# Designing a minibinder for 5-formyltetrahydrofolate cyclo-ligase

A tryptophan sits on a helix of the target, 5-formyltetrahydrofolate cyclo-ligase from unclassified Actinomycetes, with charged and polar residues nearby. A 67-residue minibinder is modelled against this site. All structures and binding outcomes here are computed, not measured.

Target: MSDETAKRTVADKSEVRARIRQQRHHRQQRNQRDNSDAAITAEVAERVAWWSMVRGAGVVAAFAATADEPATDALLVAIRDNSIRVLLPVIPEDETSQDLQWSPFIDLDDLVPGPHGIRHPVGPTYGPQALAGVDLMIVPALAVDTAGHRLGRGRGYYDRAIAHLRPDVPVIAWVWDDEVLAPGSFRVEDHDAPVTHVCTPRDGLRAAGGEVGQ

Starting binder: MKFTEEKAEEVLSMLIRQYKKYPSDDDPEEQEGSKKGIRRVIKENLGIDDEELLDYLVEIVKEEGSQ

Modelled complex:
């Protein structure tokens, strides 16, 4: 059997992305009714902010969640309130640029809409070299597997951003509980940058590559 | 010192709640990290330069958070 057969036994990234987006759509409709996910997500956000502080983080790169992602508003505030600086990504206006820019988070009220609905600060932006000063990074994903492989939206922004981090900087995937998948659930490519930890609203923060819930 | 009693209560209560809620493992490095982090948060948010007062407030947070 050829490499073609091996490719067919691993789920197509497009199919997995489509399934996850549908799950998120259904979740958004439930959240309009009862907000239970928001409260649980805010609670785990405090845990992550505390963990960041205990590890001595001075600067955290995080993100402003879109409506279909687990919320990060409480996370951004909690990290800042523990005296840690927060950088948020800004998607460049020039669509030929492939690298996220980074801007300091001050307050939620200062965030403005950007491309793809991603809110960002209005202050100065810095190139990916600013990530050399980051002590911990929290990244979005559509899915993550228990080995730390991340399925993004397909633009490669975070794969390239992670490459700018110092060695041993923790990278936390911030996903819904049903988006943590078994290894082999989607194709992993050489340019895909893994995460070191997974955080979900109900199951919390844990290292990738270990057993979930251990 | 450039803080109000209300601000001090807000900051210390937040730290006490977190310390109680997220007990460190028996890892000396994590215990030292929490002590340094608490100190930094108090110093930066309350504008305290007095090292003895900072040490005292760190101990208050740890004491109250251990109950």
């Amino acid at each position: 059997m050829s490499d073609e057969t091996a490719k067919r036994t691993v789920a197509d990234k497009s199919e997995v992305r489509a399934r996850i987006r549908q799950q998120r759509h259904h979740r958004q409709q439930r959240n309009q009714r009862d907000n239970s996910d928001a409260a649980i997500t805010a609670e785990v956000a405090e845990r992550v902010a505390w963990w960041s502080m205990v590890r001595g983080a001075g600067v955290v790169a995080a993100f402003a969640a879109t409506a279909d992602e687990p919320a990060t508003d409480a996370l951004l505030v909690a990290i800042r309130d523990n005296s840690i600086r927060v950088l948020l990504p800004v998607i460049p206006e020039d669509e030929t640029s492939q690298d996220l820019q980074w801007s300091p988070f001050i307050d939620l009220d200062d965030l403005v809409p950007g491309p793809h609905g991603i809110r960002h600060p209005v202050g100065p932006t810095y190139g990916p070299q600013a990530l050399a000063g980051v002590d911990l990074m929290i990244v979005p994903a559509l899915a993550v597997d228990t080995a730390g492989h991340r399925l993004g939206r397909g633009r490669g922004y975070y794969d390239r951003a992670i490459a700018h981090l110092r060695p041993d900087v923790p990278v936390i995937a911030w996903v819904w509980d049903d988006e943590v998948l078994a290894p082999g659930s989607f194709r992993v490519e050489d340019h895909d940058a893994p995460v070191t930890h997974v955080c979900t609203p109900r199951d919390g923060l844990r290292a990738a590559g270990g057993e979930v819930g251990q | 010192m450039k803080f109000t009693e209300e601000k001090a209560e807000e900051v210390l209560s937040m730290l006490i709640r977190q310390y109680k809620k997220y007990p460190s493992d028996d890892d000396p490095e994590e215990q030292e990290g929490s002590k340094k982090g608490i100190r930094r948060v108090i110093k930066e948010n309350l504008g305290i330069d007095d090292e003895e007062l900072l040490d005292y407030l760190v101990e208050i947070v740890k004491e109250e958070g251990s109950q």

Initially, the binder's first helix places Q18, Y19 and Y22 against that tryptophan, target W50, while R17 and K21 pair with target glutamates. Its second helix reaches target V54, N82 and S83. Each candidate makes substitutions in the baseline, the best binder so far.

## 1. M14R/R17H/I38L/E44Y

How does this candidate bind compared with the baseline? It is predicted to bind more weakly.

R14 hydrogen-bonds to target N82 and the D81 backbone, but H17 gives up arginine's salt bridge to target E46. L38 packs on target M53 instead of W50, and Y44 only grazes target S83, where glutamate made a hydrogen bond. New contacts elsewhere apparently fail to compensate, though no single substitution can be blamed.

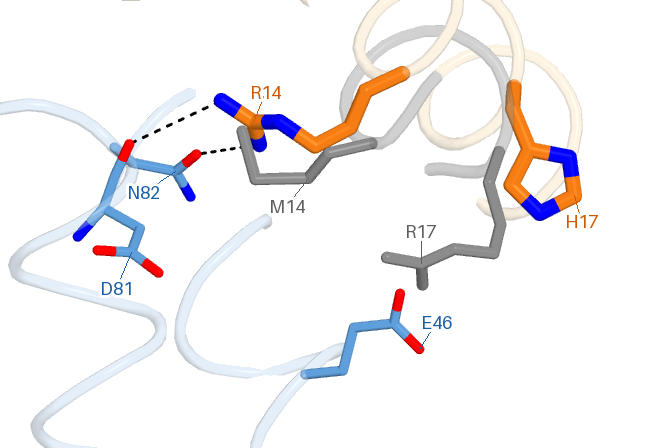
M14R and R17H near target E46, D81 and N82, with old side chains gray, new ones orange and target residues blue. Dashes in these pictures mark polar contacts in a single prediction; the description keeps to bonds found in a majority of the models.

## 2. M14H/Q18S/K21N/G37Q

Does this set make a better binder? No, a far worse one in the prediction.

No reliable pose emerges. In the baseline, M14 rests on target D81, Q18 touches target E46, W50 and N82, and K21 pairs with target E43 and E46. Shorter side chains and a lost charge may undo these contacts, while Q37 adds bulk near target M53.

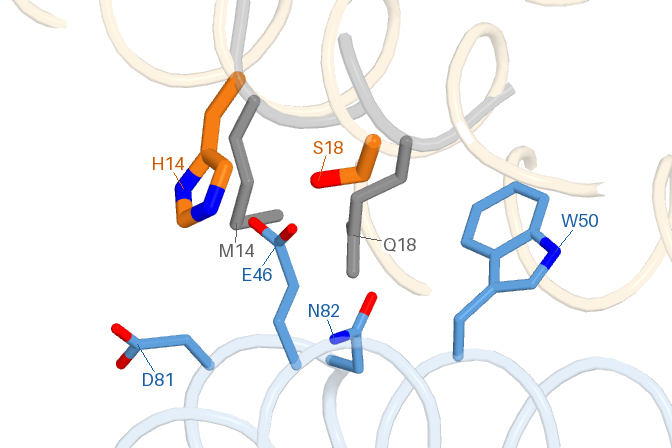
Q18S and M14H laid onto the earlier pose, with target E46, W50, D81 and N82.

## 3. V41N

Is V41N a help, a hindrance, or neither? A large hindrance to predicted binding.

Binder V41 packs on target N82, and with asparagine the model cannot settle on a complex. Although its neighbor is polar, this position seems to need a nonpolar side chain.

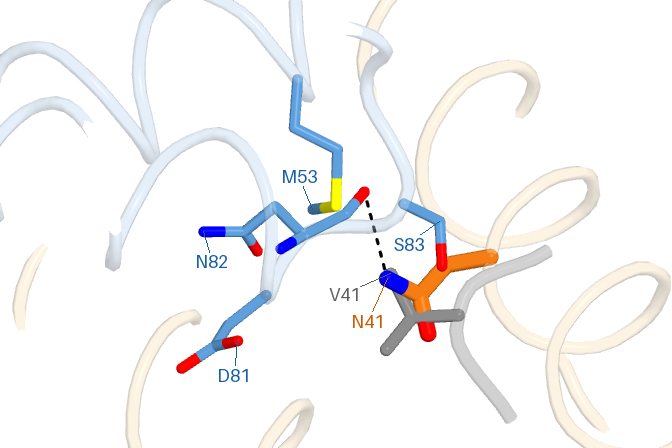
V41N with target M53, D81, N82 and S83.

## 4. Y22F

Is this candidate a tighter or a looser binder? Tighter, as modelled, and it becomes the baseline.

Removing the hydroxyl costs a hydrogen bond to target E46. The ring still packs on target E46, R47 and W50, and the backbone of F22 now hydrogen-bonds to W50. Ring packing appears to matter more than the hydroxyl.

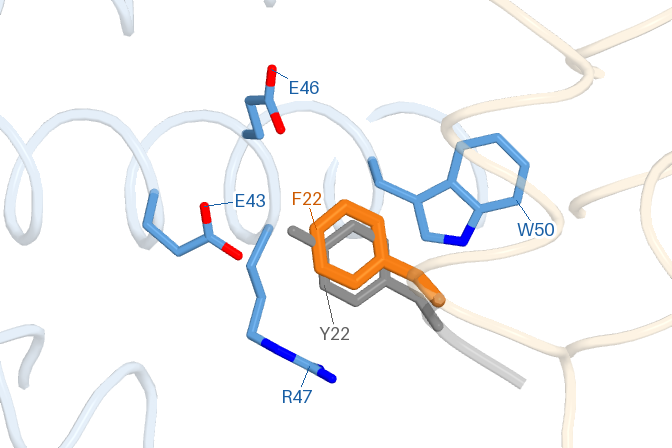
Y22F with target E43, E46, R47 and W50.

## 5. Y19K/F22H/E30K/E44A

How does this candidate compare with the baseline? It is expected to bind far more weakly.

Its placement is uncertain. Both aromatic residues that lay against target W50 become more polar, the residue touching target V54 reverses charge, and alanine cannot keep the side-chain hydrogen bond to target S83. Any of these could contribute.

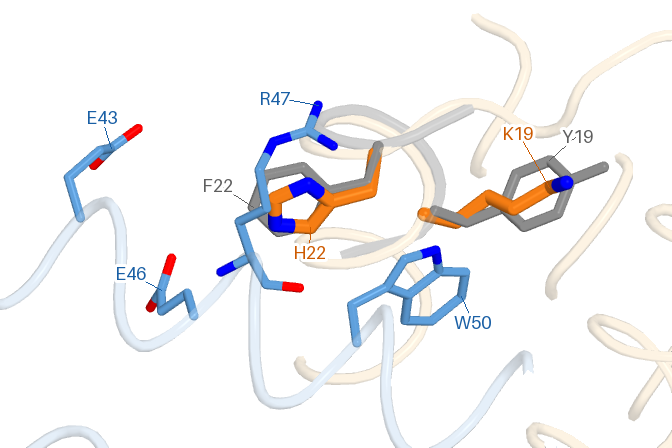
F22H and Y19K laid onto the earlier pose, with target E43, E46, R47 and W50.

## 6. F22I

Does F22I improve the binder? No, it is predicted to be much worse.

The model finds no dependable pose. Isoleucine is hydrophobic, but its branched shape probably cannot cover target E46, R47 and W50 as a flat ring does.

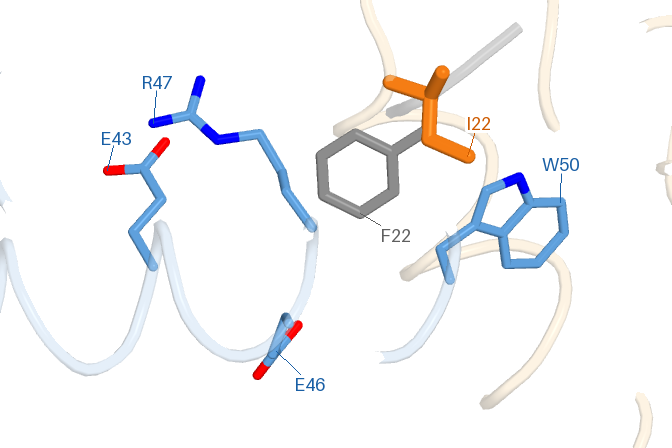
F22I with target E43, E46, R47 and W50.

## 7. L15T

What is the verdict on L15T? A major hindrance to computed binding.

Neither side chain touches the target steadily, so contacts do not explain this. Leucine may support the binder's fold, and threonine is less suited to helices.

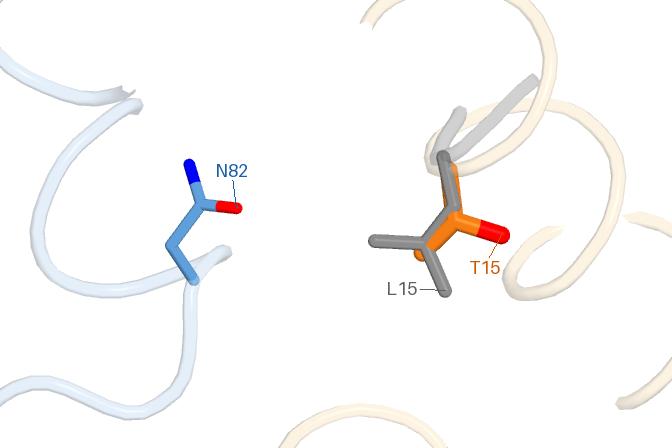
L15T with target N82.

## 8. A8L/M14R/S34A/G37A

Does this candidate bind more tightly or more loosely? Far more loosely, by prediction.

No trustworthy complex forms. Previously, M14 packed on target D81, S34 packed on target W50, and G37 grazed target M53. Added bulk at binder position 37, or away from the interface at 8, might disturb the fit, but the effects cannot be separated.

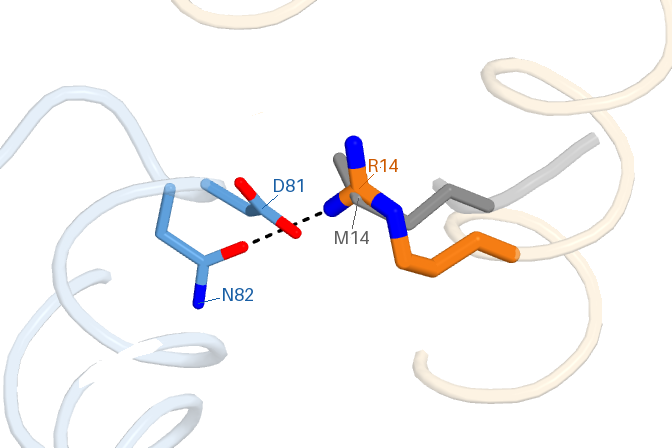
M14R with target D81 and N82.

## 9. P23S

How does P23S bind relative to the baseline? It is predicted to bind more tightly and is carried forward.

Proline in this binder loop made no steady contact, and serine only brushes target W50. Binder I38's packing on W50 and F22's backbone hydrogen bond to it both disappear. Contacts do not explain the gain, though a more flexible loop might.

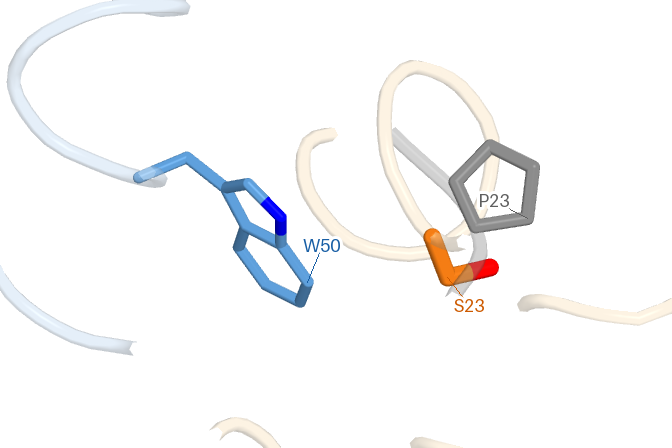
P23S with target W50.

## 10. K43R

Does K43R make a better binder? No, it is predicted to be about the same, and the baseline stays.

Neither residue at this position on the binder's second helix contacts the target steadily, and the positive charge is conserved.

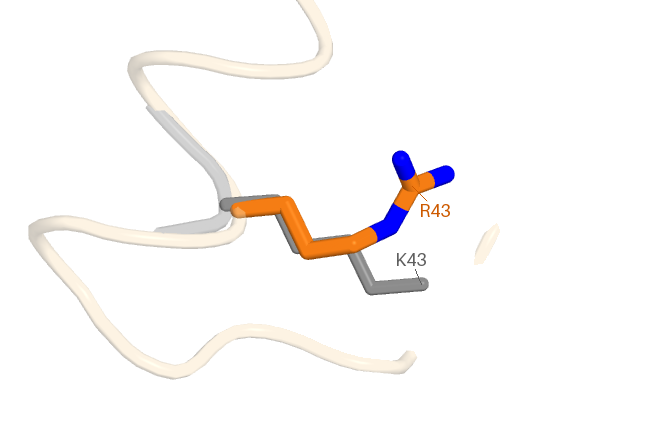
K43R, with no target residue close enough to be drawn.

## 11. Q18R/S24D/E44D/E51D

Does this set help or hinder? It greatly hinders modelled binding.

R18 keeps glutamine's contacts with target W50 and N82 and adds a salt bridge to target E46. D44 hydrogen-bonds to target S83, while D24 and D51 make no steady contact. However, binder K21 loses its bridge to E46, and binder M14 leaves target D81. Arginine may compete with K21, although it is not tested alone.

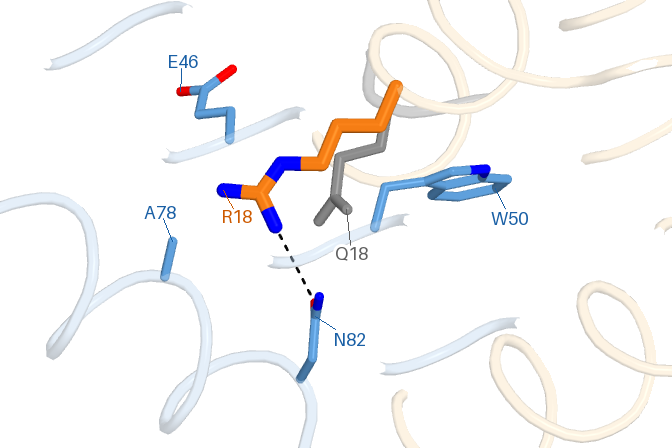
Q18R with target E46, W50, A78 and N82.

## 12. F22Q

Is F22Q tighter or looser than the baseline? Much looser, in the model.

Q22 still packs on target R47 and W50 and makes a backbone hydrogen bond to R47, but the packing on target E46 is gone. A flexible amide seems a poor replacement for the ring's broad surface.

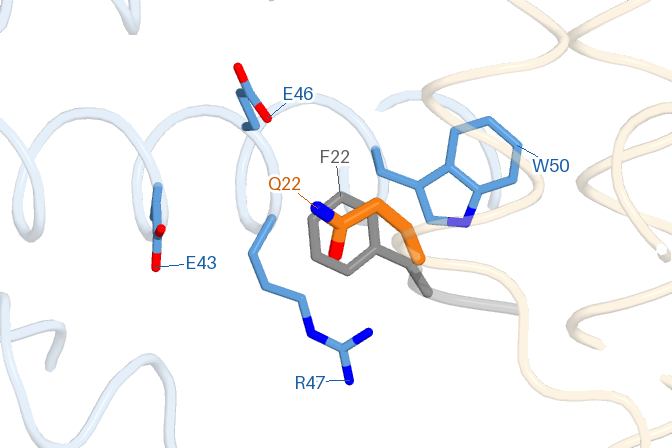
F22Q with target E43, E46, R47 and W50.

## 13. K21Y

How does K21Y compare with the baseline? Its predicted binding is weaker.

Lysine's salt bridge to target E46 gives way to a glancing contact with target R47. Binder F22 regains its backbone hydrogen bond to target W50, which apparently does not make up for the lost charge pair.

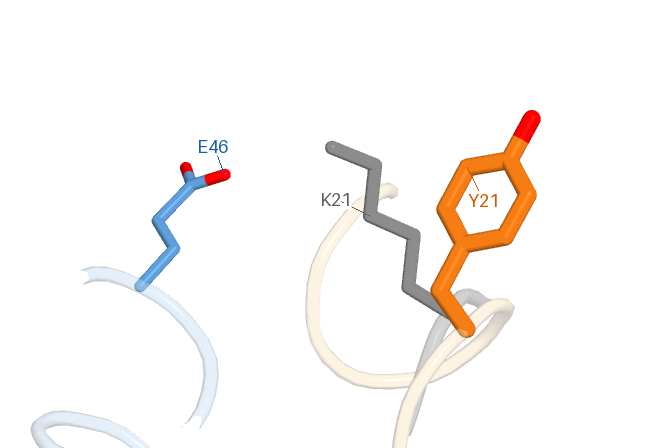
K21Y with target E46.

## 14. F22N

Does F22N make the binder better? No, far worse, as computed.

The pose becomes unreliable. Small, polar asparagine presumably cannot fill the space phenylalanine occupies against target E46, R47 and W50.

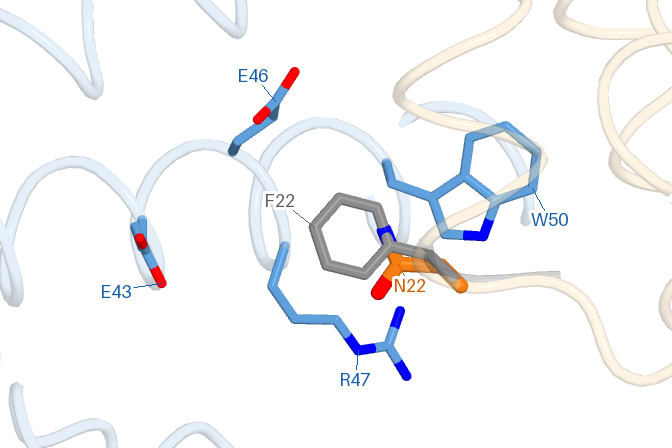
F22N laid onto the earlier pose, with target E43, E46, R47 and W50.

## 15. V41I

Is V41I a help or a hindrance? Neither, really, for predicted binding, so valine stays.

Isoleucine packs on target N82 just as valine does, and binder S23 settles against target W50. Together with V41N, this suggests that nonpolar character matters more here than exact size.

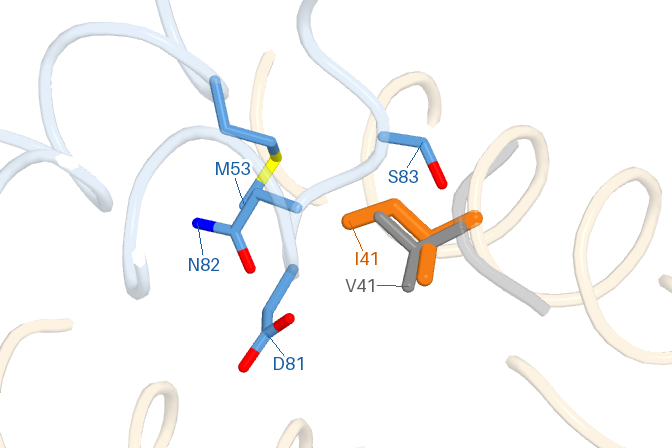
V41I with target M53, D81, N82 and S83.

## 16. K2N/M14R/S34A/E51D

Is this candidate tighter or looser? It is predicted to be tighter and becomes the baseline.

R14 keeps methionine's packing on target D81 and adds a hydrogen bond to its backbone. A34 packs on target W50 as serine did, binder E44 hydrogen-bonds to target S83, and N2 and D51 make no steady contact. M14R, S34A and E51D also appear in poorer candidates, so the credit belongs to the combination.

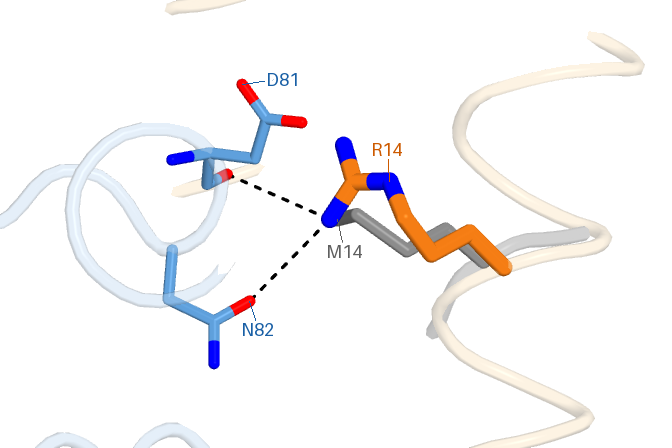
M14R with target D81 and N82.

## What this target wants

The best design is candidate 16, carrying K2N/M14R/Y22F/P23S/S34A/E51D. It is predicted to bind far better than the starting binder, with a confidently modelled interface.

Final binder: MNFTEEKAEEVLSRLIRQYKKFSSDDDPEEQEGAKKGIRRVIKENLGIDDDELLDYLVEIVKEEGSQ

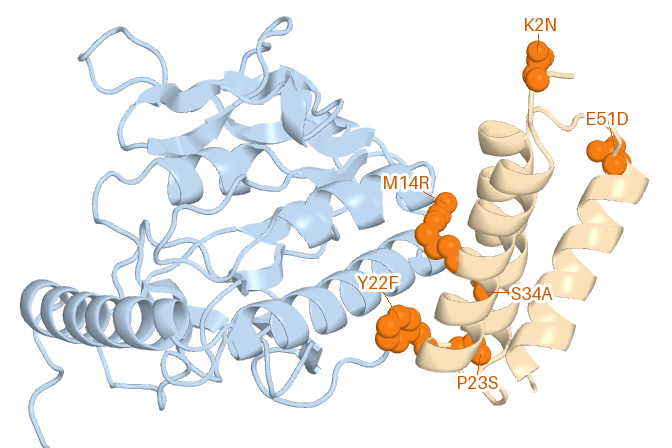
The final complex, with the target pale blue, the binder pale orange and side chains that differ from the start as orange spheres.

The predictions favor a binder that gathers around target W50. The clearest preference is phenylalanine at binder position 22, lying against target E46, R47 and W50. Binder Q18, Y19 and A34 complete the packing on W50, and serine is preferred to proline at 23.

Beside this patch, the models favor positive charge facing the target's glutamates: binder K21 pairs with E43 and E46, and binder R17 with E46. At the other edge, a nonpolar valine or isoleucine at 41 suits target N82. Binder Q18, R14 and E44 hydrogen-bond to target N82, the D81 backbone and S83, respectively, though their separate contributions are untested.

The predictions argue against nonaromatic residues at 22, asparagine at 41, trading K21 for tyrosine, and replacing L15 with threonine, even though that leucine makes no steady contact with the target.